The target is a HicB-like antitoxin domain protein from unclassified Desulfobacteraceae. Its binding site spans several strands, the neighbouring loops and one side of a helix, with a hydrophobic middle and acidic residues at the edges. The binder was a nanobody of 118 residues. All structures and binding effects described here were computed, and none was measured.

Target sequence: MLQNYPVNIIPDENSTVIACFPDVPEAMTVGTDEANALEWAQDALVVALSSYMDDRRDIPEPSFPEPGQKTVPLPSSFAVKLKIYQTKHHQIIKEAA

Starting nanobody: QVQLVEYGGGSVQAGGYLRLSCVASGSVSSINLQGWYRQAPGKERELVASINRGGGTNYADSVKGRFTISRDNAKNTVYLQMNSLKPEDTAVYYCAAYTLRRELKKYWGQGTQVTVSS

Structure prediction before any mutation:
Amino acid sequence: MLQNYPVNIIPDENSTVIACFPDVPEAMTVGTDEANALEWAQDALVVALSSYMDDRRDIPEPSFPEPGQKTVPLPSSFAVKLKIYQTKHHQIIKEAA
Amino acid sequence: QVQLVEYGGGSVQAGGYLRLSCVASGSVSSINLQGWYRQAPGKERELVASINRGGGTNYADSVKGRFTISRDNAKNTVYLQMNSLKPEDTAVYYCAAYTLRRELKKYWGQGTQVTVSS
Repeated sequence: MLQNYPVNIIPDENSTVIACFPDVPEAMTVGTDEANALEWAQDALVVALSSYMDDRRDIPEPSFPEPGQKTVPLPSSFAVKLKIYQTKHHQIIKEAA
Repeated sequence: QVQLVEYGGGSVQAGGYLRLSCVASGSVSSINLQGWYRQAPGKERELVASINRGGGTNYADSVKGRFTISRDNAKNTVYLQMNSLKPEDTAVYYCAAYTLRRELKKYWGQGTQVTVSS
């Protein structure tokens, strides 16, 4: 996978589940169960990383997964968009320095 | 510490609409996720909708397409627009907020009653 972000799955109440991304805390998600939380966690990750691009910020890179963590892949088309942004963003930072 | 206060509950006929508000105060900059839960008599409290700091949303299947969660950051307020209300939506609705520093913490409002009559 081009970009896979590790995620912690934390039980909440009454079968609900919290999905927390250590690298992208803005994408924290709650779901009605684990499958629901993971499904919406991908969308949450895309939305959060889009905000980084809108704010002209460095994209947080995914950490290596630790034991007990799951991973959430970015959709392929979005991963390409992020790579283009990161390349251009790093050029702008180098030229400004 | 975070404090949450719900507004906008009430009684409506089936097919009607209501908008709930949840005003947050205190350490609001530490909130990563906010949501609405509901509890009907004799049932467990269940997730209805959530919105995170990044703007991502999630909805329970039973409310998809009828309810919309949104946030006004200037007012520290999260809204739940409830359309096409059904008697099954009758419950106490609770606002929740989640912070994560070293550990996950959850804060609750006191709840607001929503009653949908047939």

Residues are numbered sequentially along each chain, not by an antibody scheme. Every edit was to the nanobody, and each mutant was made from and compared with the template, the best design up to that point.

The first mutant combined Thr57 to Ile and Asn58 to Phe in CDR2 with Tyr98 to Val in CDR3, and predicted affinity fell sharply. Asn58 had hydrogen-bonded to the target's Asn36, Trp40 and Val30 backbone, whereas Phe could only rest against Trp40. Val98 traded the tyrosine's contacts with target Asp12 and Ile18 for one with Met28, and Ile57, like Thr, only grazed target Trp40. The lost hydrogen bonds were a plausible cost, though no edit was isolated.

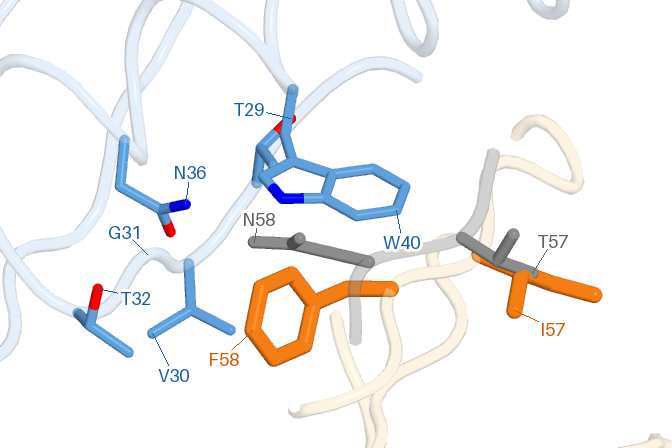
Asn58 to Phe and Thr57 to Ile near target Val30, Asn36 and Trp40, with old side chains in gray, new ones in orange and target residues in blue. Only one of the repeated predictions is pictured each time, with dashes for its possible hydrogen bonds; a bond that most other predictions lack is treated as absent in the text.

Leu33 to Glu in CDR1, paired with Asn52 to Ser in CDR2, was disfavored by the calculation. Leu33 had covered the target's Met28, Thr29 and Val30; Glu lost Thr29 and brought a charge to a largely nonpolar patch, probably at a cost in desolvation. Ser52 moved its hydrogen bond from the backbone of target Met28 to that of Glu26. In the framework, Arg45 lost its salt bridge to target Glu13.

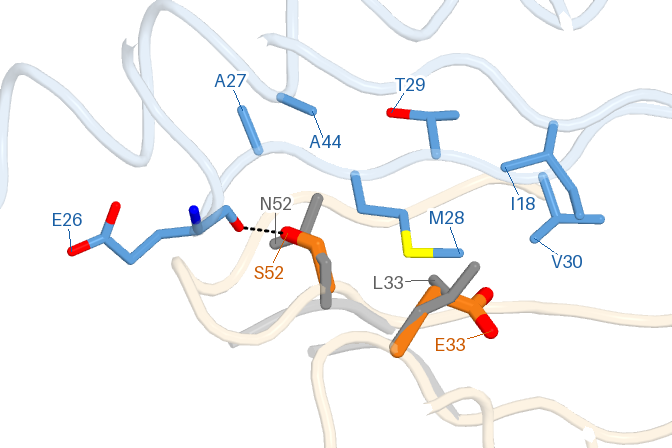
Asn52 to Ser and Leu33 to Glu beside the target stretch from Glu26 to Val30.

With Arg53 to Ala in CDR2 and Tyr98 to Phe, predicted binding was improved. Ala53 still touched target Glu26, and Phe98 still lay against target Ile18. The hydrogen bonds to target Asp12 from Tyr98 and from framework Tyr37 both disappeared, so these were evidently dispensable here. The contacts did not explain the gain or assign it to either edit. This mutant became the template.

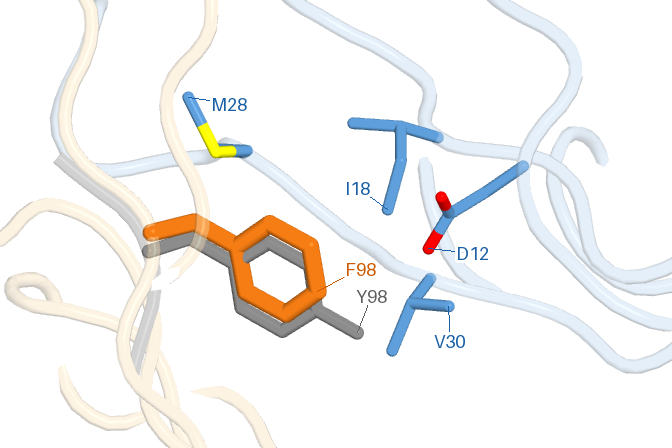
Tyr98 to Phe among target Asp12, Ile18, Met28 and Val30.

Leu100 to Tyr, in CDR3, was predicted to bind more weakly. The ring kept the leucine's contacts with target Cys20 and Met28, reached Pro22 and hydrogen-bonded to Asn8. A compact aliphatic side chain may simply fit this spot better, but the contacts themselves showed no reason for the drop.

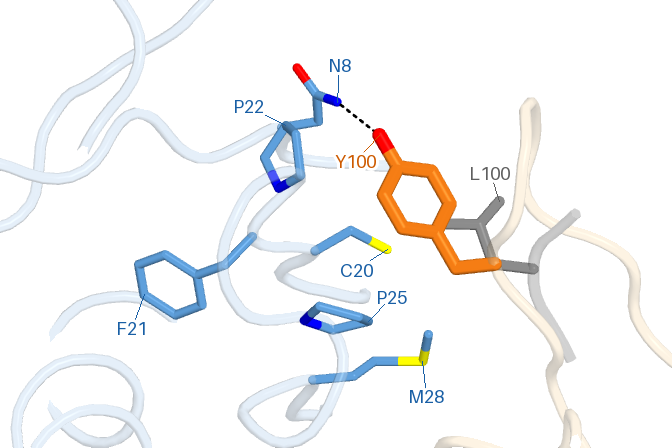
Leu100 to Tyr with target Asn8, Cys20, Pro22 and Met28.

Gly54 to Val in CDR2, together with Thr57 to Ile, left predicted binding essentially unchanged. Gly54 had formed a main-chain hydrogen bond with target Glu26. Val gave this up but nestled against Glu26 and the target helix at Ala44, Val47 and Ala48, while Ile57 stayed marginal. The new packing may have offset the loss of that bond and of the links from Arg45 to target Glu13 and Asn14. The template was kept.

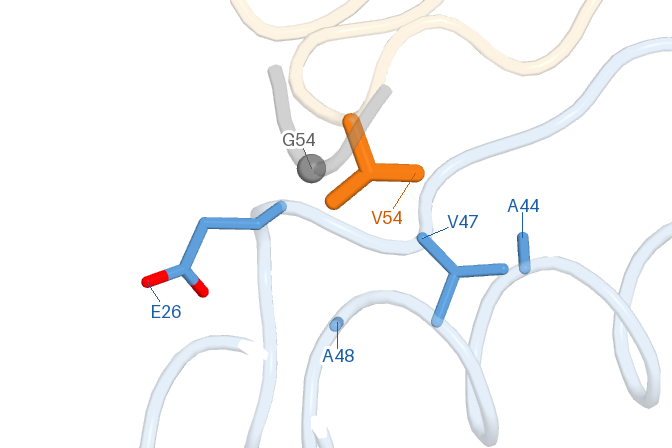
Gly54 to Val facing target Glu26, Ala44, Val47 and Ala48.

Predicted affinity fell for Gly54 to His. The imidazole touched target Glu26, Val47 and Ala48 and hydrogen-bonded to Ser51, but the main-chain bond to Glu26 and the Arg45 links were again missing. A larger, more polar side chain seemed to make up for those losses less well than valine had.

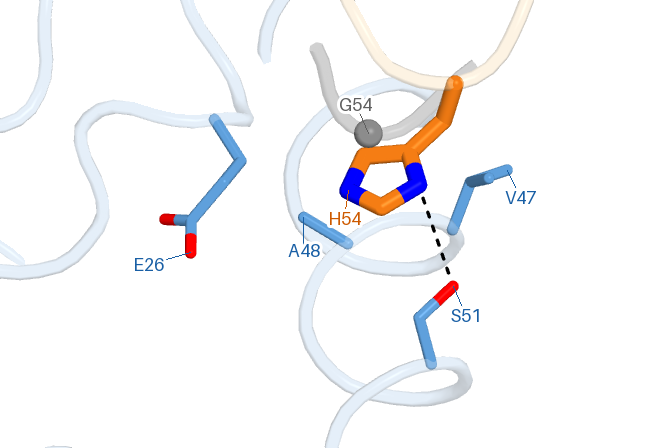
Gly54 to His near target Glu26, Val47, Ala48 and Ser51.

Asn32 to Leu, in CDR1, was favored by the calculation. Asn32 had leaned on target Met28 without hydrogen-bonding to the target. Leu, similar in size, kept that contact and added target Pro25. Replacing an amide with hydrocarbon beside these nonpolar residues probably accounted for the gain, and Leu32 joined Ala53 and Phe98 in the template.

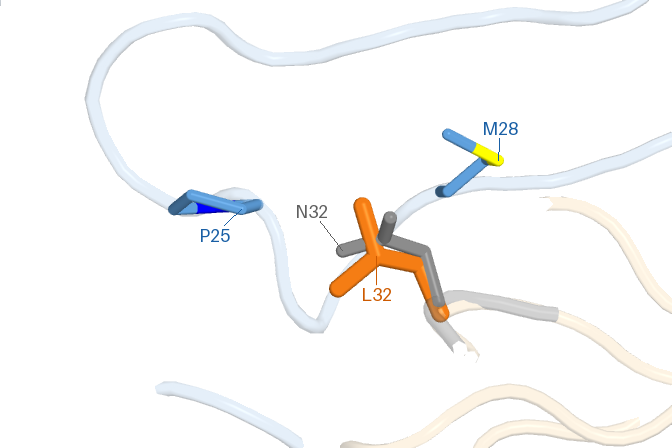
Asn32 to Leu against target Pro25 and Met28.

The mutant carrying Leu33 to Ser and, in CDR3, Leu104 to Pro was predicted to bind far more weakly. It could not be placed reliably on the target, so its contacts were unknown. In the template, Leu33 covered target Met28 to Val30, and Leu104 lay on target Ile10, Ile18 and Met28. Removing both probably stripped away much of the hydrophobic core, and proline may also have distorted CDR3.

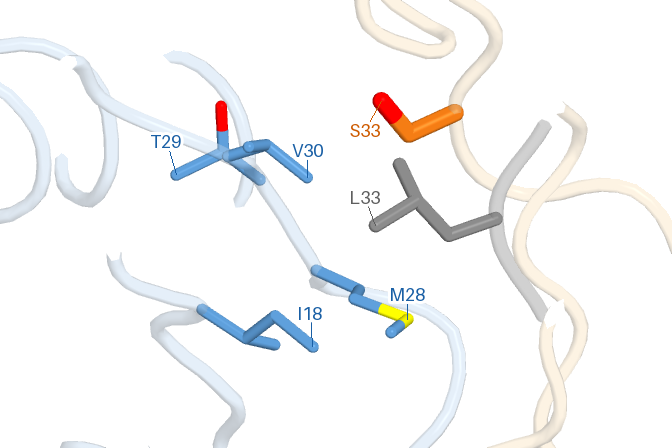
Leu33 to Ser with target Ile18, Met28, Thr29 and Val30.

Asn52 to Asp greatly reduced predicted binding. Asp kept the hydrogen bond to the target's Met28 backbone and the contact with Ala27, but left Glu26, and binder Leu104 came away from target Met28. Because the two side chains have nearly the same shape, the likely problem was a negative charge close to target Glu26 and the neighbouring backbone carbonyls.

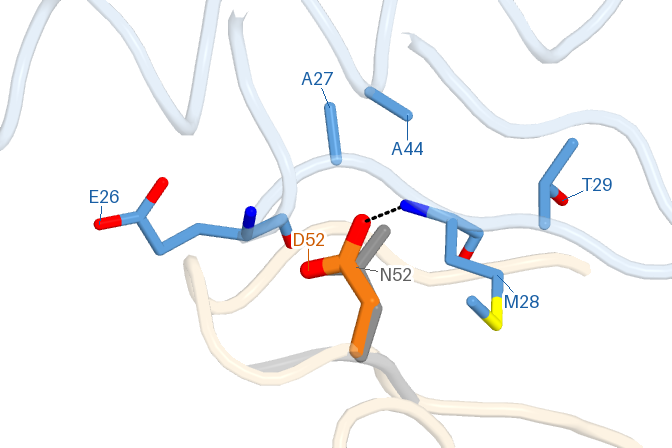
Asn52 to Asp beside target Glu26, Ala27 and Met28.

Gly56 to Tyr in CDR2, Asn58 to Tyr and Leu104 to Asn together caused a large fall in predicted affinity. Where glycine had hardly reached the target helix, Tyr56 spread over Trp40, Asp43, Ala44 and Val47. Tyr58, however, lost the asparagine's hydrogen bonds, and Asn104 gave up the leucine's hydrophobic contacts, only brushing target Ile10. The added helix contact apparently could not compensate.

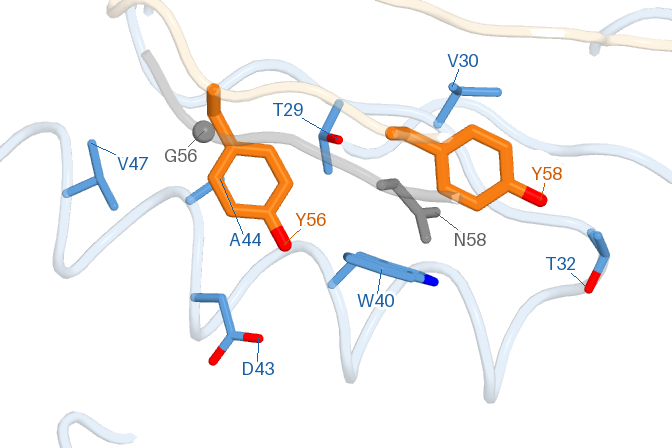
Asn58 to Tyr and Gly56 to Tyr near target Val30, Trp40, Asp43, Ala44 and Val47.

The calculation strongly disfavored Leu32 to Trp with Phe98 to Leu. Both kept their earlier partners, and Trp32 added target Glu26 while Leu98 added target Met28. Meanwhile Ala53 lost target Glu26 and Leu100 lost target Cys20. The bulky indole may have displaced its neighbours, or position 98 may need a ring; this pair could not distinguish the two.

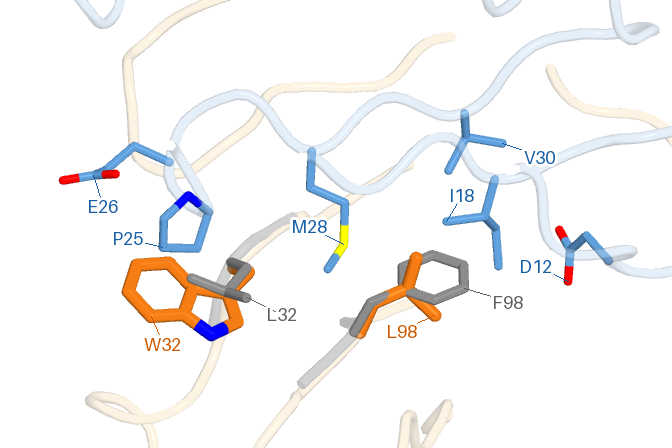
Leu32 to Trp and Phe98 to Leu around target Ile18, Pro25, Glu26 and Met28.

For Asn58 to Ile with Lys106 to His in CDR3, predicted binding was reduced. Ile58 touched target Thr29 and Trp40 but could not reproduce the amide's hydrogen bonds. Lys106 had formed salt bridges with target Asp12 and Glu13, and the mostly neutral histidine offered hydrogen bonds instead. Either change in polar chemistry could have contributed.

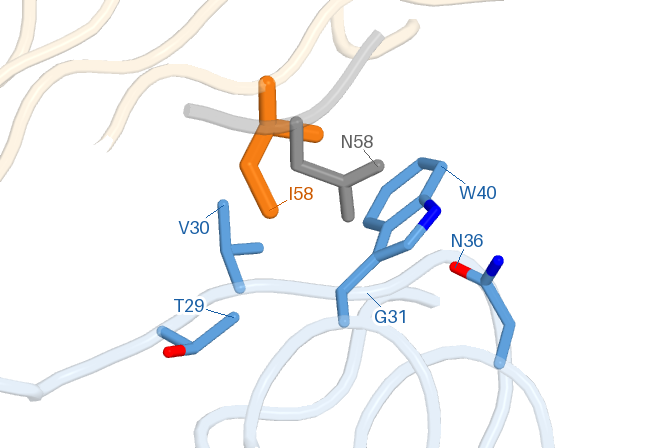
Asn58 to Ile near target Thr29, Val30, Asn36 and Trp40.

Leu33 to Asp, on its own, was predicted to bind much more weakly. Asp stayed against target Met28 and Val30 but lost Thr29. Nearby, Leu32 slipped off target Pro25, and Asn52 off target Glu26 and Ala27. This isolated edit supported the inference that position 33 needs hydrophobic bulk and tolerates a carboxylate poorly.

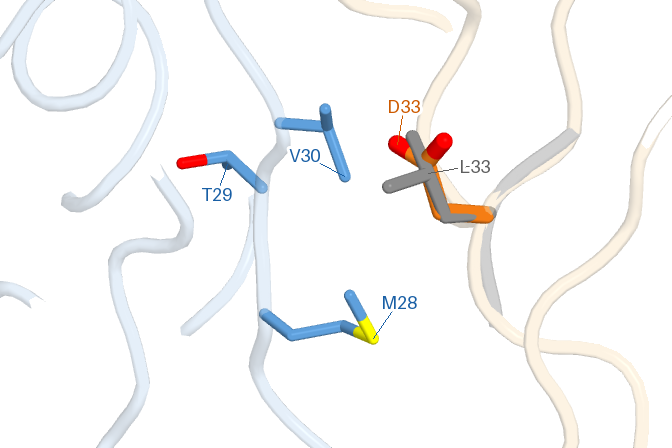
Leu33 to Asp at target Met28, Thr29 and Val30, with the old binder laid onto the new pose.

When Leu33 to Asp was combined with Gly55 to Leu in CDR2, predicted affinity was again far below the template's. The nanobody shifted on the target, and Asp33 found a hydrogen bond to the target's Val30 backbone, while framework Leu47 lost its contact with that residue. Gly55 had skimmed target Val47, but Leu55 made no lasting contact and offered no evident compensation.

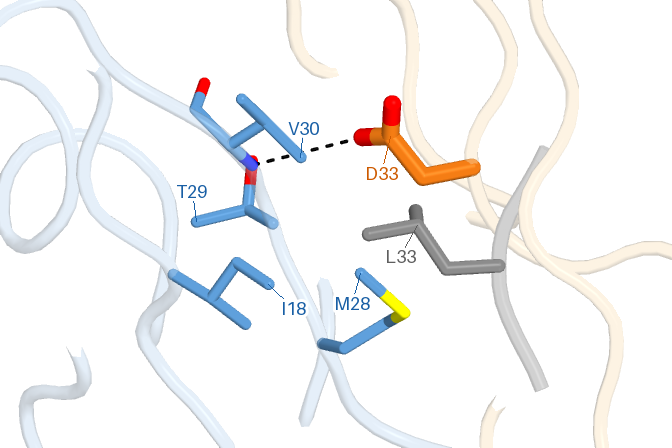
Leu33 to Asp among target Ile18, Met28, Thr29 and Val30.

A mutant with Leu33 to Thr, Asn52 to Leu and Gly55 to Phe was heavily disfavored by the calculation. No dependable binding position emerged. Thr shortened the side chain that had covered target Met28 to Val30, and Leu52 had no polar group for the bond to the target's Met28 backbone. These were reasonable suspects, but there were no trustworthy contacts to check them against.

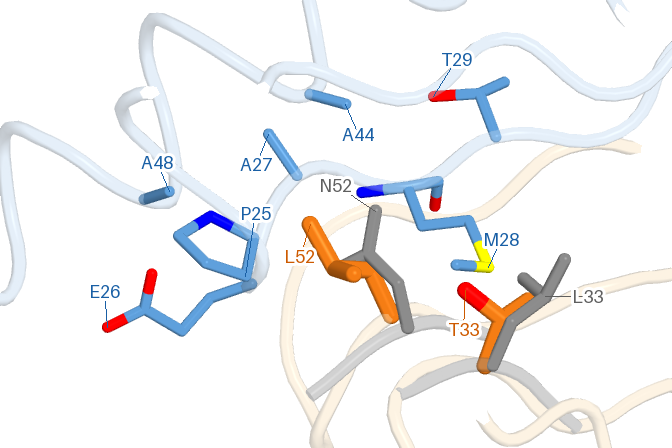
Asn52 to Leu and Leu33 to Thr near target Glu26 to Thr29, with the mutant laid onto the template's pose.

Predicted binding dropped steeply with Ala53 to Lys, Gly55 to Tyr and Leu104 to Glu. Lys53 touched target Glu26 without forming a salt bridge, and Tyr55 remained peripheral. Glu104 withdrew from target Ile18 and Met28 and scarcely reached Ile10, while Leu100 lost target Cys20 and Met28. A charge at 104 probably unsettled the hydrophobic face of CDR3, although that edit was not tested alone.

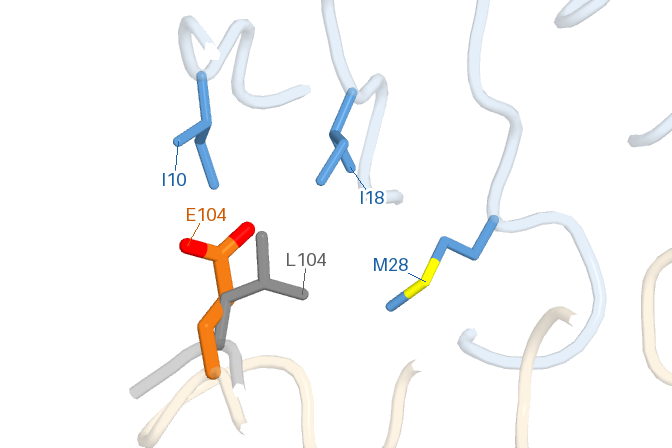
Leu104 to Glu opposite target Ile10, Ile18 and Met28.

Ser50 to Thr in CDR2, with Asn52 to Asp, was predicted to bind more weakly. Thr50, like Ser, made only glancing contact, and Asp52 lost the bond to the target's Met28 backbone. Gly54 also lost its bond to target Glu26, and Asn58 its bonds to target Val30 and Asn36. This loosening of CDR2 was consistent with a poorly tolerated negative charge at 52.

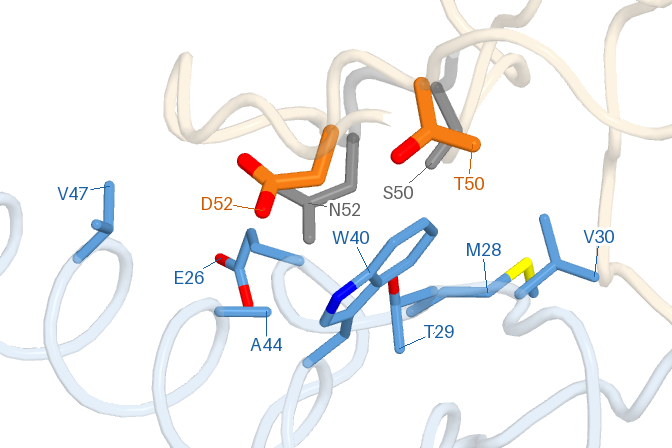
Asn52 to Asp and Ser50 to Thr near target Glu26, Met28, Val30 and Trp40.

Gly56 to Ala lowered predicted affinity. The added methyl group met target Ala44 and Val47, but Asn58 lost its hydrogen bond to target Asn36, and Asn52 exchanged packing on target Glu26 for a bond to its backbone. Glycine may let the loop settle in a way that a side chain prevents, which would also fit the mutant carrying Tyr56.

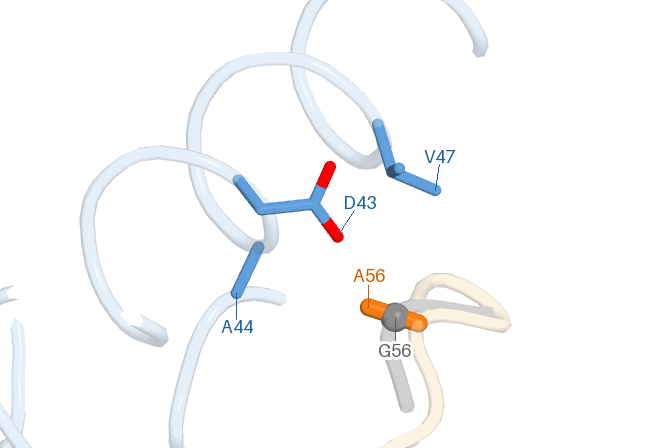
Gly56 to Ala facing target Asp43, Ala44 and Val47.

With Val28 to Ile in CDR1, Asn52 to Ser and Thr57 to Ile, predicted affinity rose. Ser52 left target Glu26 but kept the contact with Ala27 and the bond to the Met28 backbone, so a small neutral side chain sufficed. Ile57 lightly touched target Trp40 and Asp43, and the binder's residue 28 had no stable target contact before or after. The contacts gave no clear cause, and Ser52 and Ile57 had each appeared in mutants that did not improve. All three edits were carried forward.

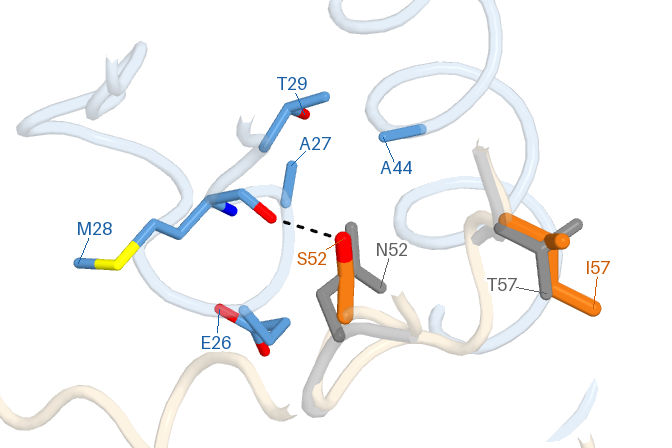
Asn52 to Ser and Thr57 to Ile, with target Glu26, Ala27, Met28 and Thr29.

That mutant was the best design overall, with a confidently modelled interface and far better predicted binding than the start. It carried Val28 to Ile, Asn32 to Leu, Asn52 to Ser, Arg53 to Ala, Thr57 to Ile and Tyr98 to Phe.

Final nanobody: QVQLVEYGGGSVQAGGYLRLSCVASGSISSILLQGWYRQAPGKERELVASISAGGGINYADSVKGRFTISRDNAKNTVYLQMNSLKPEDTAVYYCAAFTLRRELKKYWGQGTQVTVSS

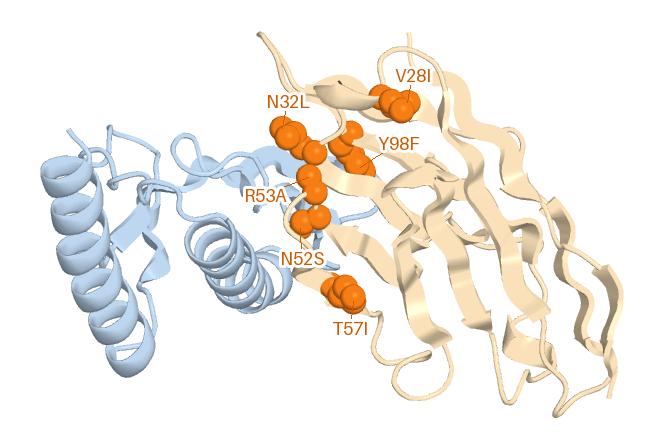
The whole final complex, with the target in pale blue, the binder in pale orange and side chains that differ from the start as orange spheres.

The predictions favored a binder that covered the target's Met28 and its nonpolar neighbours with medium-sized hydrophobic side chains. Leucine suited binder positions 32, 33, 100 and 104, with Phe98 on target Ile18 and framework Leu47 on target Val30. Around this core, the favored designs kept specific polar contacts: a neutral Ser or Asn at 52 for the target's Met28 backbone, the main chain of Gly54 for target Glu26, and Asn58 for target Val30, Asn36 and Trp40. Arg45 and Lys106 supplied positive charge at the target's Asp12 and Glu13 edge, while Ala was enough at 53.

Single edits argued against Asp at 33 or 52, Tyr at 100, His at 54 and even Ala at 56. Combined edits argued, less directly, against replacing Asn58 or Leu104, enlarging Leu32 or removing the ring at 98. Extra contacts alone often failed to improve predicted binding; the calculation favored matching nonpolar surfaces while keeping the CDR2 hydrogen bonds in place.